# A minibinder interface with 7,8-dihydroneopterin aldolase

## The starting interface

The starting design is a 94-residue minibinder that lays its first and third helices against 7,8-dihydroneopterin aldolase from Cyanophyceae.

Starting binder: SERDRRIRREAERKIEKLRRLLEREAREAGRDVEDDEDLREFFRRFEERAREFLEERDERGPIRSDEEELEFFNELKRFLFQIAAEMEEEFLDQ

Target, possibly one domain of the enzyme: MSLSESTTDCLHLSGMRYYGYTGALPEEQILGQWFEIDIRLWFDMAPAAASDRLEDTLDYRPLLQAIEQLMQQQRFQLIETLAAAIISLCLAPPQVQRAAVRVTKLAPPVPNFTGQISVEMVRPHAESP

Predicted structure:
Amino acid sequence: MSLSESTTDCLHLSGMRYYGYTGALPEEQILGQWFEIDIRLWFDMAPAAASDRLEDTLDYRPLLQAIEQLMQQQRFQLIETLAAAIISLCLAPPQVQRAAVRVTKLAPPVPNFTGQISVEMVRPHAESP
Amino acid sequence: SERDRRIRREAERKIEKLRRLLEREAREAGRDVEDDEDLREFFRRFEERAREFLEERDERGPIRSDEEELEFFNELKRFLFQIAAEMEEEFLDQ
Repeated sequence: MSLSESTTDCLHLSGMRYYGYTGALPEEQILGQWFEIDIRLWFDMAPAAASDRLEDTLDYRPLLQAIEQLMQQQRFQLIETLAAAIISLCLAPPQVQRAAVRVTKLAPPVPNFTGQISVEMVRPHAESP
Repeated sequence: SERDRRIRREAERKIEKLRRLLEREAREAGRDVEDDEDLREFFRRFEERAREFLEERDERGPIRSDEEELEFFNELKRFLFQIAAEMEEEFLDQ
């Protein structure tokens, strides 16, 4: 029996909008654009559910502050790199067993394209046999 | 309104930033607006298209919410990114 299996309990941090300068094109780097960040964090919520005490759950406030600073201060060429930086922040608290990060360009610099472009990264990777 | 005036100023600043960027990129590729009639025509068209973009937006009425403001700046960015792509295709793809 695998009693140490990863939890299915999940916290969603969704619809977070940031103005940032990540992009490979000079106009992206000079003008910036809106990004949306969506995050899922898996951690065992049973302790907090049992105690009803704030100190027994994941405090996501430092994570939100770190993401805001990252979006303001760091300029990557690729949204894959941005997603990797964000997911590293997500995994820093030891209670977080798994994280998913989606980074979206809301107005990407593609001629005649009216959609959005996103990457999603999930870590750790599922191990292959 | 004060929101509309702020948004208009911000839009104009971003349009001017792109203009300066594109002039610099052209110079780095050996093309100077002072000596290049095709490049001057590109920037004349850019200024006209930017004016038309802002006029068409104004015709849709005032921007009254944060969501409408975000939508406007996304539209502006798509417009400006399209202009940058045209510059690269016409002048820098050589």

Binder helix 1 runs along the target's helical Pro26–Leu31 segment and reaches target Tyr19. Helix 3 shares that surface, also covers target strand residues Arg17 and Trp34, and follows the target's Leu106–Gly115 loop, whose backbone forms hydrogen bonds with binder Arg78 and Gln82. All structures are predicted, and every outcome is computed from the modelled interface rather than measured. Each variant is made from, and compared with, the best design so far, called the reference.

## The target's loop and helical segment

For the Asn74Val variant, predicted binding affinity improves. On binder helix 3, Asn74 rests against target Ala107, whereas valine contacts target Trp34 and Leu106. A compact nonpolar side chain probably suits these hydrophobic neighbours better than an amide, which is costly to bury without a hydrogen-bond partner. This variant becomes the reference.

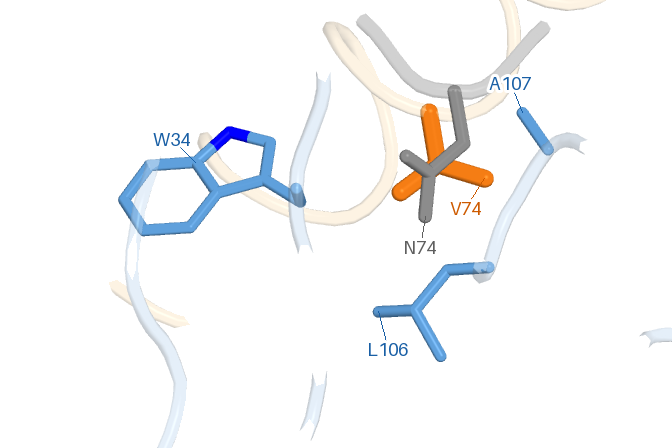
Asn74Val, with the old side chain in gray, the new one in orange, and target Trp34, Leu106 and Ala107 in blue. Each close-up shows one of several predicted models, with close polar atoms joined by dashes; a bond that most other predictions lack is treated as absent in the text.

Leu21Glu seems, in the model, to hurt binding severely. Leu21, on binder helix 1, spans target Pro26, Glu27 and Ile30, but glutamate retains only Ile30. Binder Lys17 gains a hydrogen bond to the backbone of that isoleucine. The likely costs are lost packing and a negative charge brought near target Glu27.

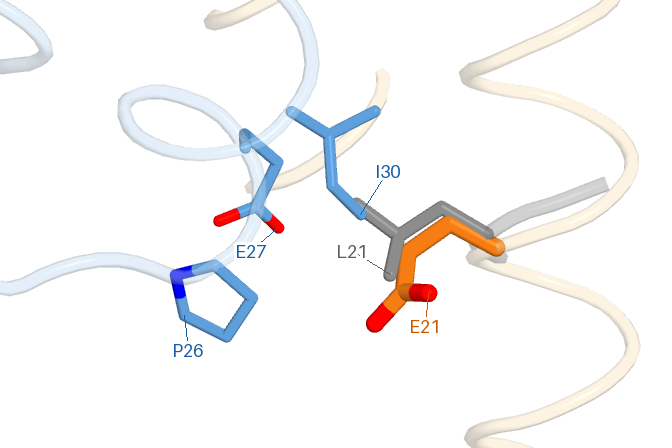
Leu21Glu beside target Pro26, Glu27 and Ile30.

Variant Val74Met gives a large loss in predicted affinity. Methionine keeps target Leu106 but leaves Trp34, and binder Arg78 loses its hydrogen bonds to the backbone of target Phe113 and Gly115. Hydrophobicity alone appears insufficient here, and a long, flexible chain may fit less well than a short, branched one.

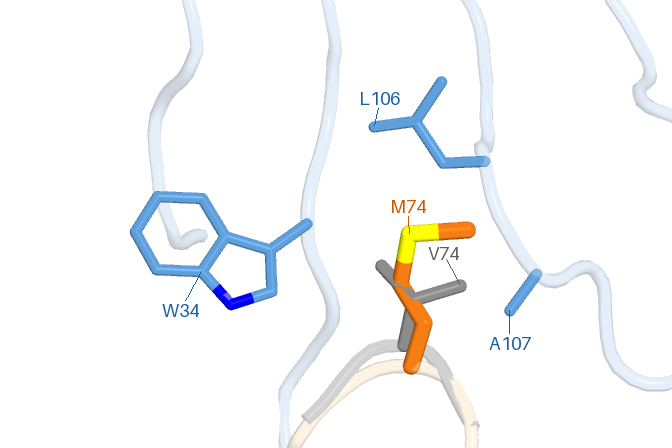
Val74Met beside target Trp34, Leu106 and Ala107.

Introduced into this binder, Lys14Trp + Arg78Met + Phe81Trp is a major setback for predicted binding. In the reference, binder Lys14 hydrogen-bonds to target Tyr19 and the Leu31 backbone, binder Arg78 bonds to the loop backbone, and binder Phe81 sits among target Glu27, Glu28, Gln33, Ala107 and Pro109. The variant cannot be placed reliably, so its contacts are unknown. Methionine lacks arginine's hydrogen-bond donors and tryptophan adds bulk, but no single substitution can be blamed.

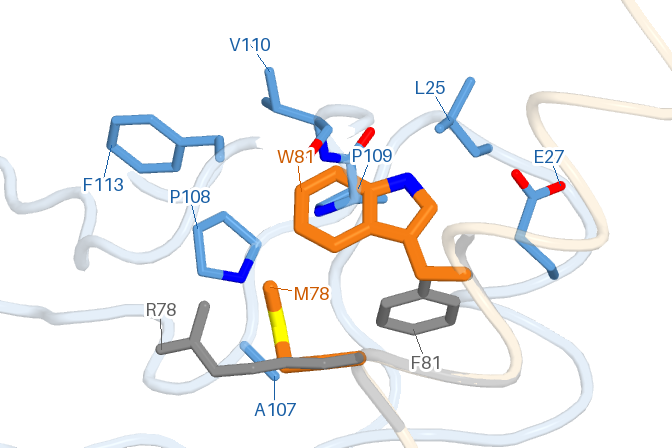
Phe81Trp and Arg78Met, laid onto the earlier design's pose, near target Glu27, Ala107, Pro109 and Phe113.

For the Leu80Ile variant, predicted affinity declines sharply. Leu80 on binder helix 3 lies against target Leu31, which isoleucine only grazes. Binder Lys17 and Leu21 pick up contact with that leucine, while binder Lys14 loses its hydrogen bonds to the target. Moving the branch closer to the backbone seems to unsettle the packing around target Leu31.

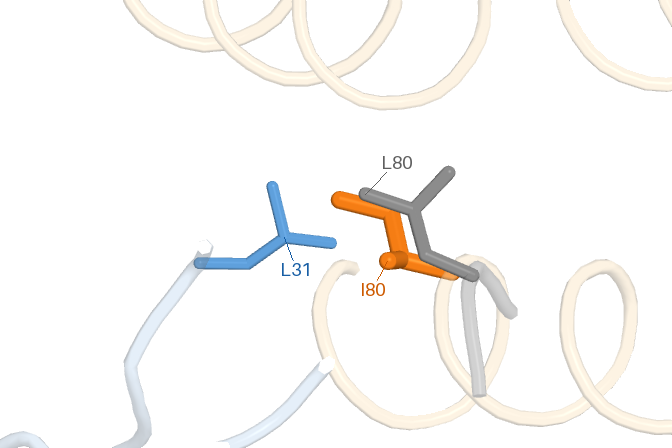
Leu80Ile beside target Leu31.

Modelling suggests that Leu21Phe hurts binding. The ring keeps leucine's contacts with target Pro26 and Ile30 but gives up Glu27. Glutamate at this position also loses that contact, which suggests that leucine's shape is well matched to the whole patch.

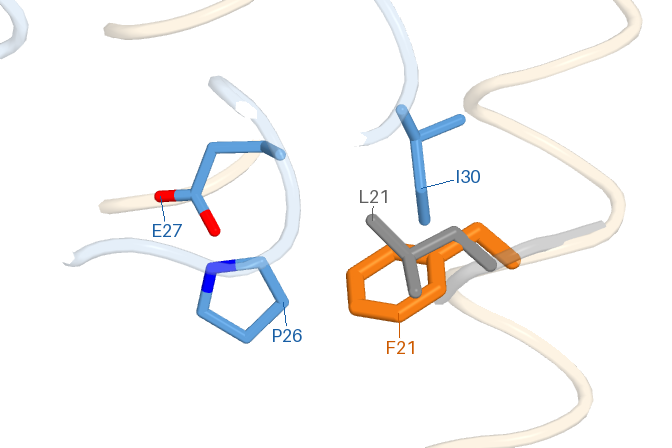
Leu21Phe with target Pro26, Glu27 and Ile30.

## Target Tyr19 and the surrounding surface

Variant Lys77His brings a gain in predicted affinity. Lys77 on binder helix 3 hydrogen-bonds to target Tyr19 and touches Leu31. Histidine keeps the bond and trades the Leu31 contact for packing against target Tyr19 and Gln33, plus a hydrogen bond to the Gly32 backbone. Its rigid ring may fit this partly polar site better than a flexible, charged chain. The substitution is carried forward.

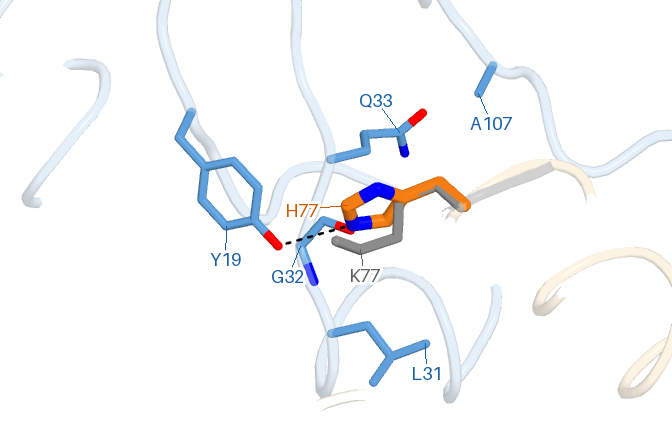
Lys77His among target Tyr19, Leu31, Gly32 and Gln33.

Introduced into the new reference, Lys14Val is a neutral change for predicted binding. This helix 1 position exchanges a hydrogen bond to target Tyr19 for nonpolar contact with target Leu31. The interactions may be of similar worth, and the substitution is not retained.

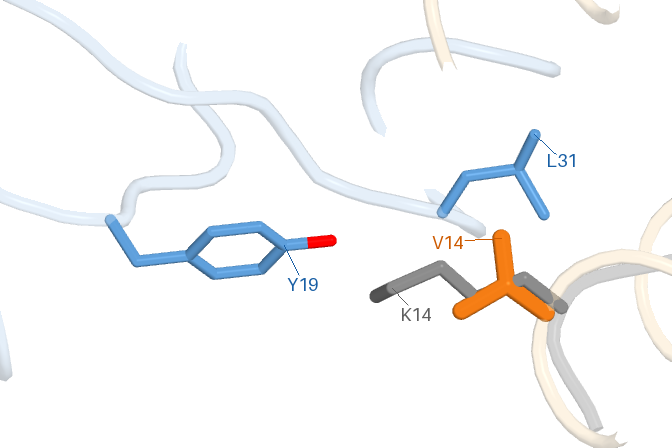
Lys14Val beside target Tyr19 and Leu31.

For the Leu70Tyr + His77Leu + Phe81Asn variant, computed affinity falls steeply. On binder helix 3, Tyr70 adds target Leu106 to the existing Arg17 and Trp34 contacts, while Leu77 touches target Leu31 and Gln33 without histidine's hydrogen bonds. Binder Asn81 keeps target Pro109 but loses Glu27, Glu28 and Gln33. A salt bridge from binder Glu67 to target Arg17 also disappears. Removing the phenyl ring between the target's helix and loop is a plausible cause, though it is not isolated here.

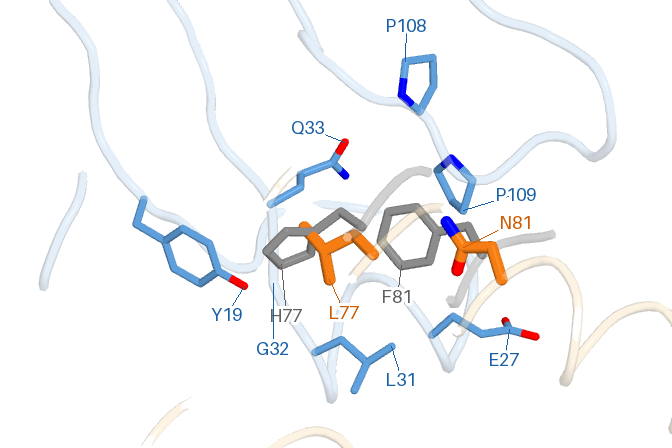
Phe81Asn and His77Leu among target Tyr19, Glu27, Leu31, Gln33 and Pro109.

Leu70Pro appears to weaken predicted binding. Proline retains leucine's contact with target Trp34 but not with Arg17, and binder Glu67 loses its salt bridge to that arginine. Proline has little reach and lacks a backbone amide hydrogen, so it may also distort this part of helix 3.

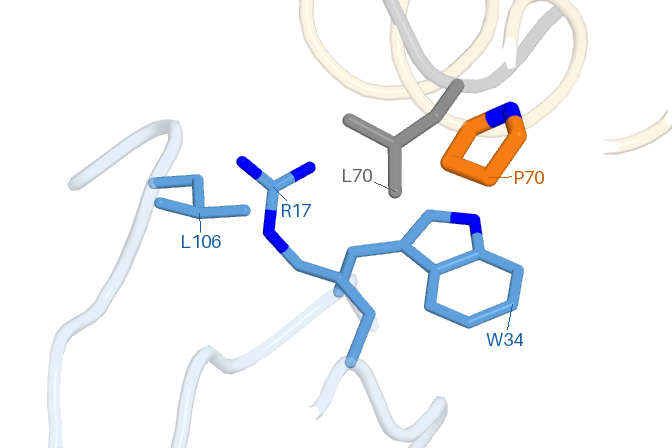
Leu70Pro near target Arg17, Trp34 and Leu106.

Variant Leu18Tyr produces a large predicted affinity loss. On binder helix 1, tyrosine keeps leucine's contact with target Leu31 and extends to Glu27. However, binder Leu80 loses target Leu31, binder His77 loses its bond to target Tyr19, and binder Glu88 comes close to the like-charged target Glu27. The larger ring probably crowds a closely fitted region.

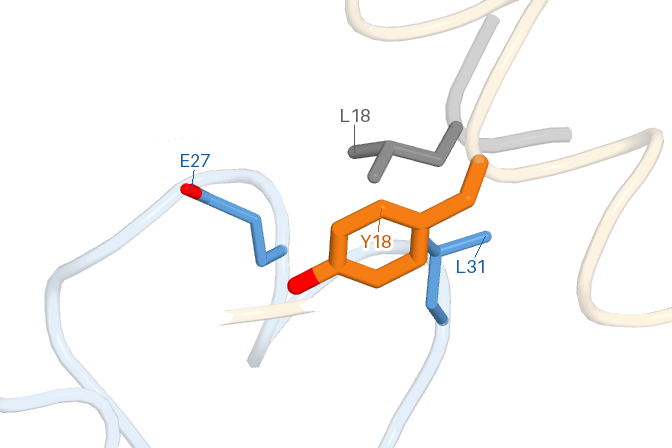
Leu18Tyr beside target Glu27 and Leu31.

Introduced together, Lys14Leu + Glu25Leu + Glu88Arg is an improvement for predicted binding. Binder Leu14 packs against target Leu31 in place of the hydrogen bond to Tyr19, and binder Leu25 keeps glutamate's contact with target Pro26. On helix 3, where Glu88 has no stable partner, Arg88 forms a salt bridge with target Glu27. Better charge complementarity and added nonpolar surface could each contribute, but their shares are unresolved. All three substitutions enter the reference.

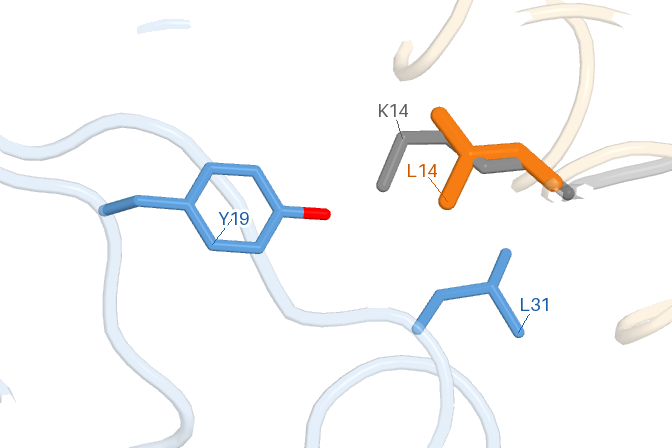
Lys14Leu beside target Tyr19 and Leu31.

## Binder helix 3 and the adjoining face of helix 1

For the Val74Ala + Gln82Arg + Ala84Leu variant, predicted affinity declines greatly. In the reference, binder Val74 contacts target Leu106, Gln82 meets target Pro111 and hydrogen-bonds to the Asn112 backbone, and Ala84 lies against target Glu27. No dependable bound arrangement emerges for the variant. Reduced packing at position 74 or crowding at 82 and 84 could be responsible.

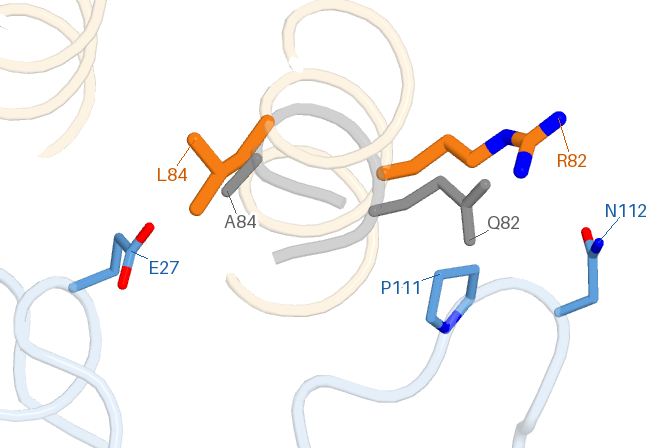
Gln82Arg and Ala84Leu near target Glu27, Pro111 and Asn112.

His77Leu on its own seems binding-neutral in the model. Leucine keeps target Gln33 but loses the interactions with Tyr19 and Gly32. Meanwhile, binder Val74 gains target Trp34, and binder Phe81 gains target Leu31 and Ala107, which may compensate. Histidine's hydrogen bonds thus appear dispensable in this background, and the earlier loss with Leu70Tyr + His77Leu + Phe81Asn more likely involves the other substitutions. The reference keeps His77.

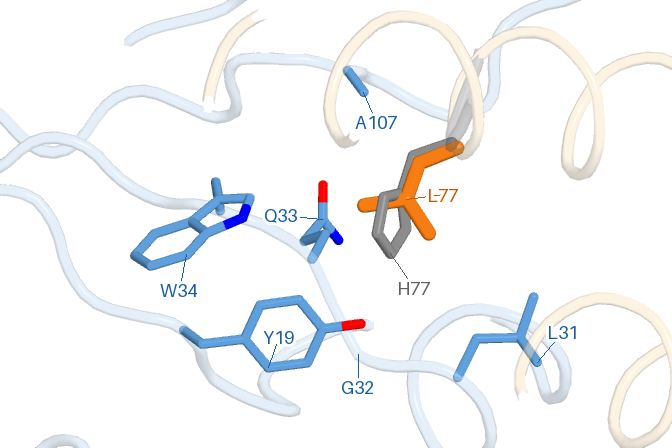
His77Leu among target Tyr19, Leu31, Gly32, Gln33 and Trp34.

Variant Glu67Gln leaves predicted affinity near parity. At this helix 3 position, the salt bridge to target Arg17 becomes a hydrogen bond to the same residue. A neutral polar partner apparently serves about as well as a charged one. Glu67 stays.

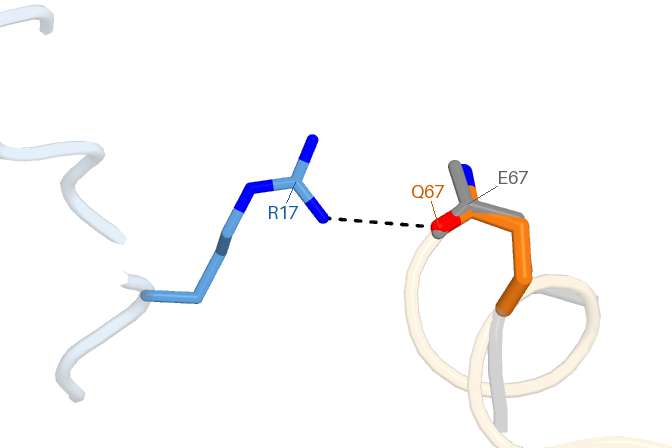
Glu67Gln beside target Arg17.

Introduced into this binder, Val74Ile makes little difference to predicted binding and is not kept. Isoleucine contacts target Leu106 as valine does, and their shared β-branched shape may explain the tolerance. Binder Arg78 loses its bonds to the backbone of target Phe113 and Gly115, as it does with Val74Met, so that loss alone is unlikely to explain the methionine result.

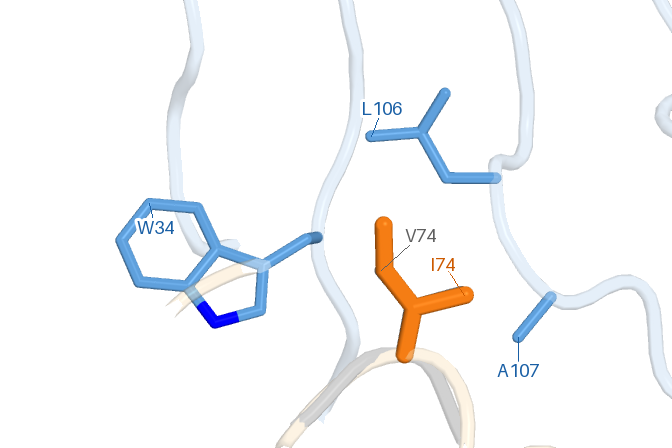
Val74Ile with target Trp34, Leu106 and Ala107.

For the Glu67Arg + Leu70Val + Val74Gly variant, modelled affinity declines. Binder Arg67 forfeits the salt bridge to target Arg17 and finds no lasting partner. Binder Val70 keeps target Trp34 but loses Arg17 and Leu106, and Gly74 leaves target Leu106 and only brushes Ala107. Contact thins along this stretch, and glycine may also destabilize the helix, but the effects cannot be separated.

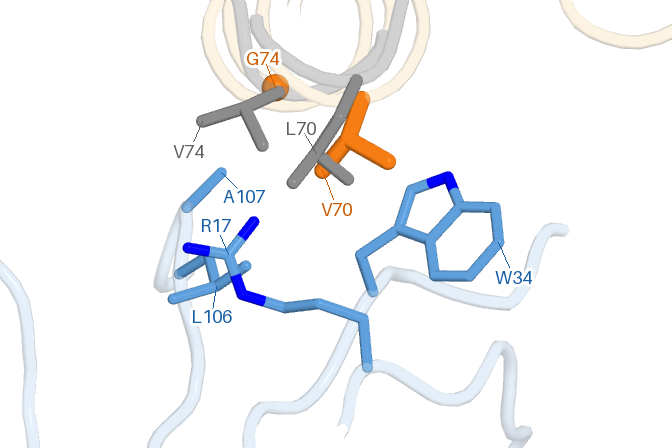
Leu70Val and Val74Gly near target Arg17, Trp34, Leu106 and Ala107.

Lys17Tyr + Leu18Phe + Ala84Leu is predicted to hurt binding substantially. Binder Tyr17 lies against target Ile30 and Leu31 without lysine's hydrogen bond to the Ile30 backbone. Binder Phe18 and Leu84 still meet target Leu31 and Glu27, respectively. Elsewhere, binder Leu21 loses target Pro26, and binder Arg78 loses its bonds to target Phe113 and Gly115. The combined bulk may shift how the helices sit.

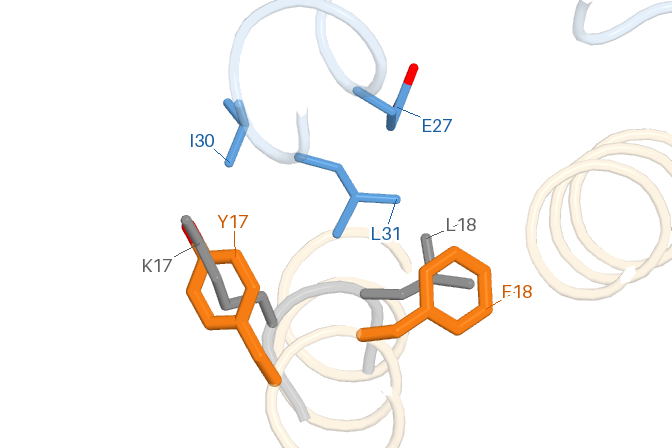
Lys17Tyr and Leu18Phe beside target Glu27, Ile30 and Leu31.

Variant Val74His results in a predicted affinity loss. Histidine touches target Trp34 as well as Leu106, but binder Glu67 loses its salt bridge to target Arg17. Despite the added contact, a polar ring probably suits this hydrophobic patch less well than valine.

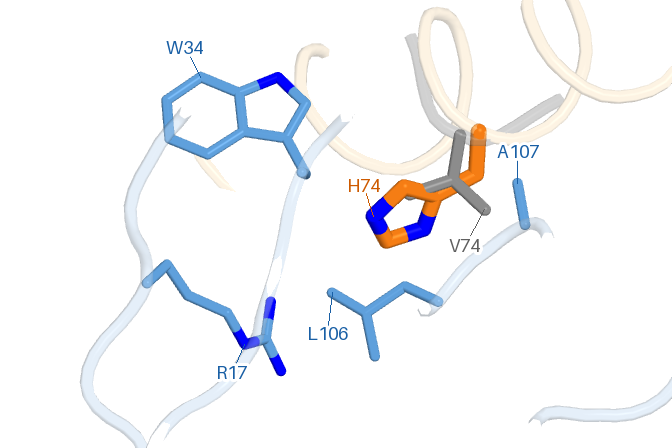
Val74His near target Arg17, Trp34, Leu106 and Ala107.

## The whole interface

The best design carries Lys14Leu + Glu25Leu + Asn74Val + Lys77His + Glu88Arg. Its interface is modelled with confidence, and its predicted binding is far better than that of the starting design.

Final binder: SERDRRIRREAERLIEKLRRLLERLAREAGRDVEDDEDLREFFRRFEERAREFLEERDERGPIRSDEEELEFFVELHRFLFQIAAEMREEFLDQ

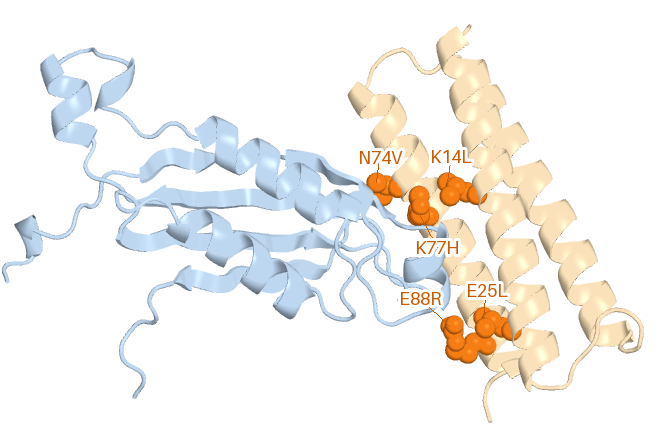
The final complex, with the target in pale blue, the binder in pale orange, and side chains that differ from the start as orange spheres.

The predictions favor closely fitted aliphatic side chains over the target's Pro26–Leu31 segment, particularly leucines at binder positions 18, 21 and 80. Beside target Trp34 and Leu106, they favor binder Leu70 and a β-branched hydrophobic residue, valine or isoleucine, at 74. Leucines at binder positions 14 and 25, with Arg88 opposite target Glu27, are favored as a set. There is latitude at binder position 77, where histidine outperforms lysine and leucine does about as well as histidine, and at 67, where glutamate or glutamine can partner target Arg17.

The best models also retain binder Arg78 and Gln82 bonded to the target's loop backbone, Phe81 between its helix and loop, and a small Ala84, although these positions are varied only in combinations. The predictions disfavor glutamate or phenylalanine at binder position 21, tyrosine at 18, isoleucine at 80, proline at 70, and long or polar side chains at 74. On this surface, they reward matching shape more consistently than added bulk or hydrophobicity alone.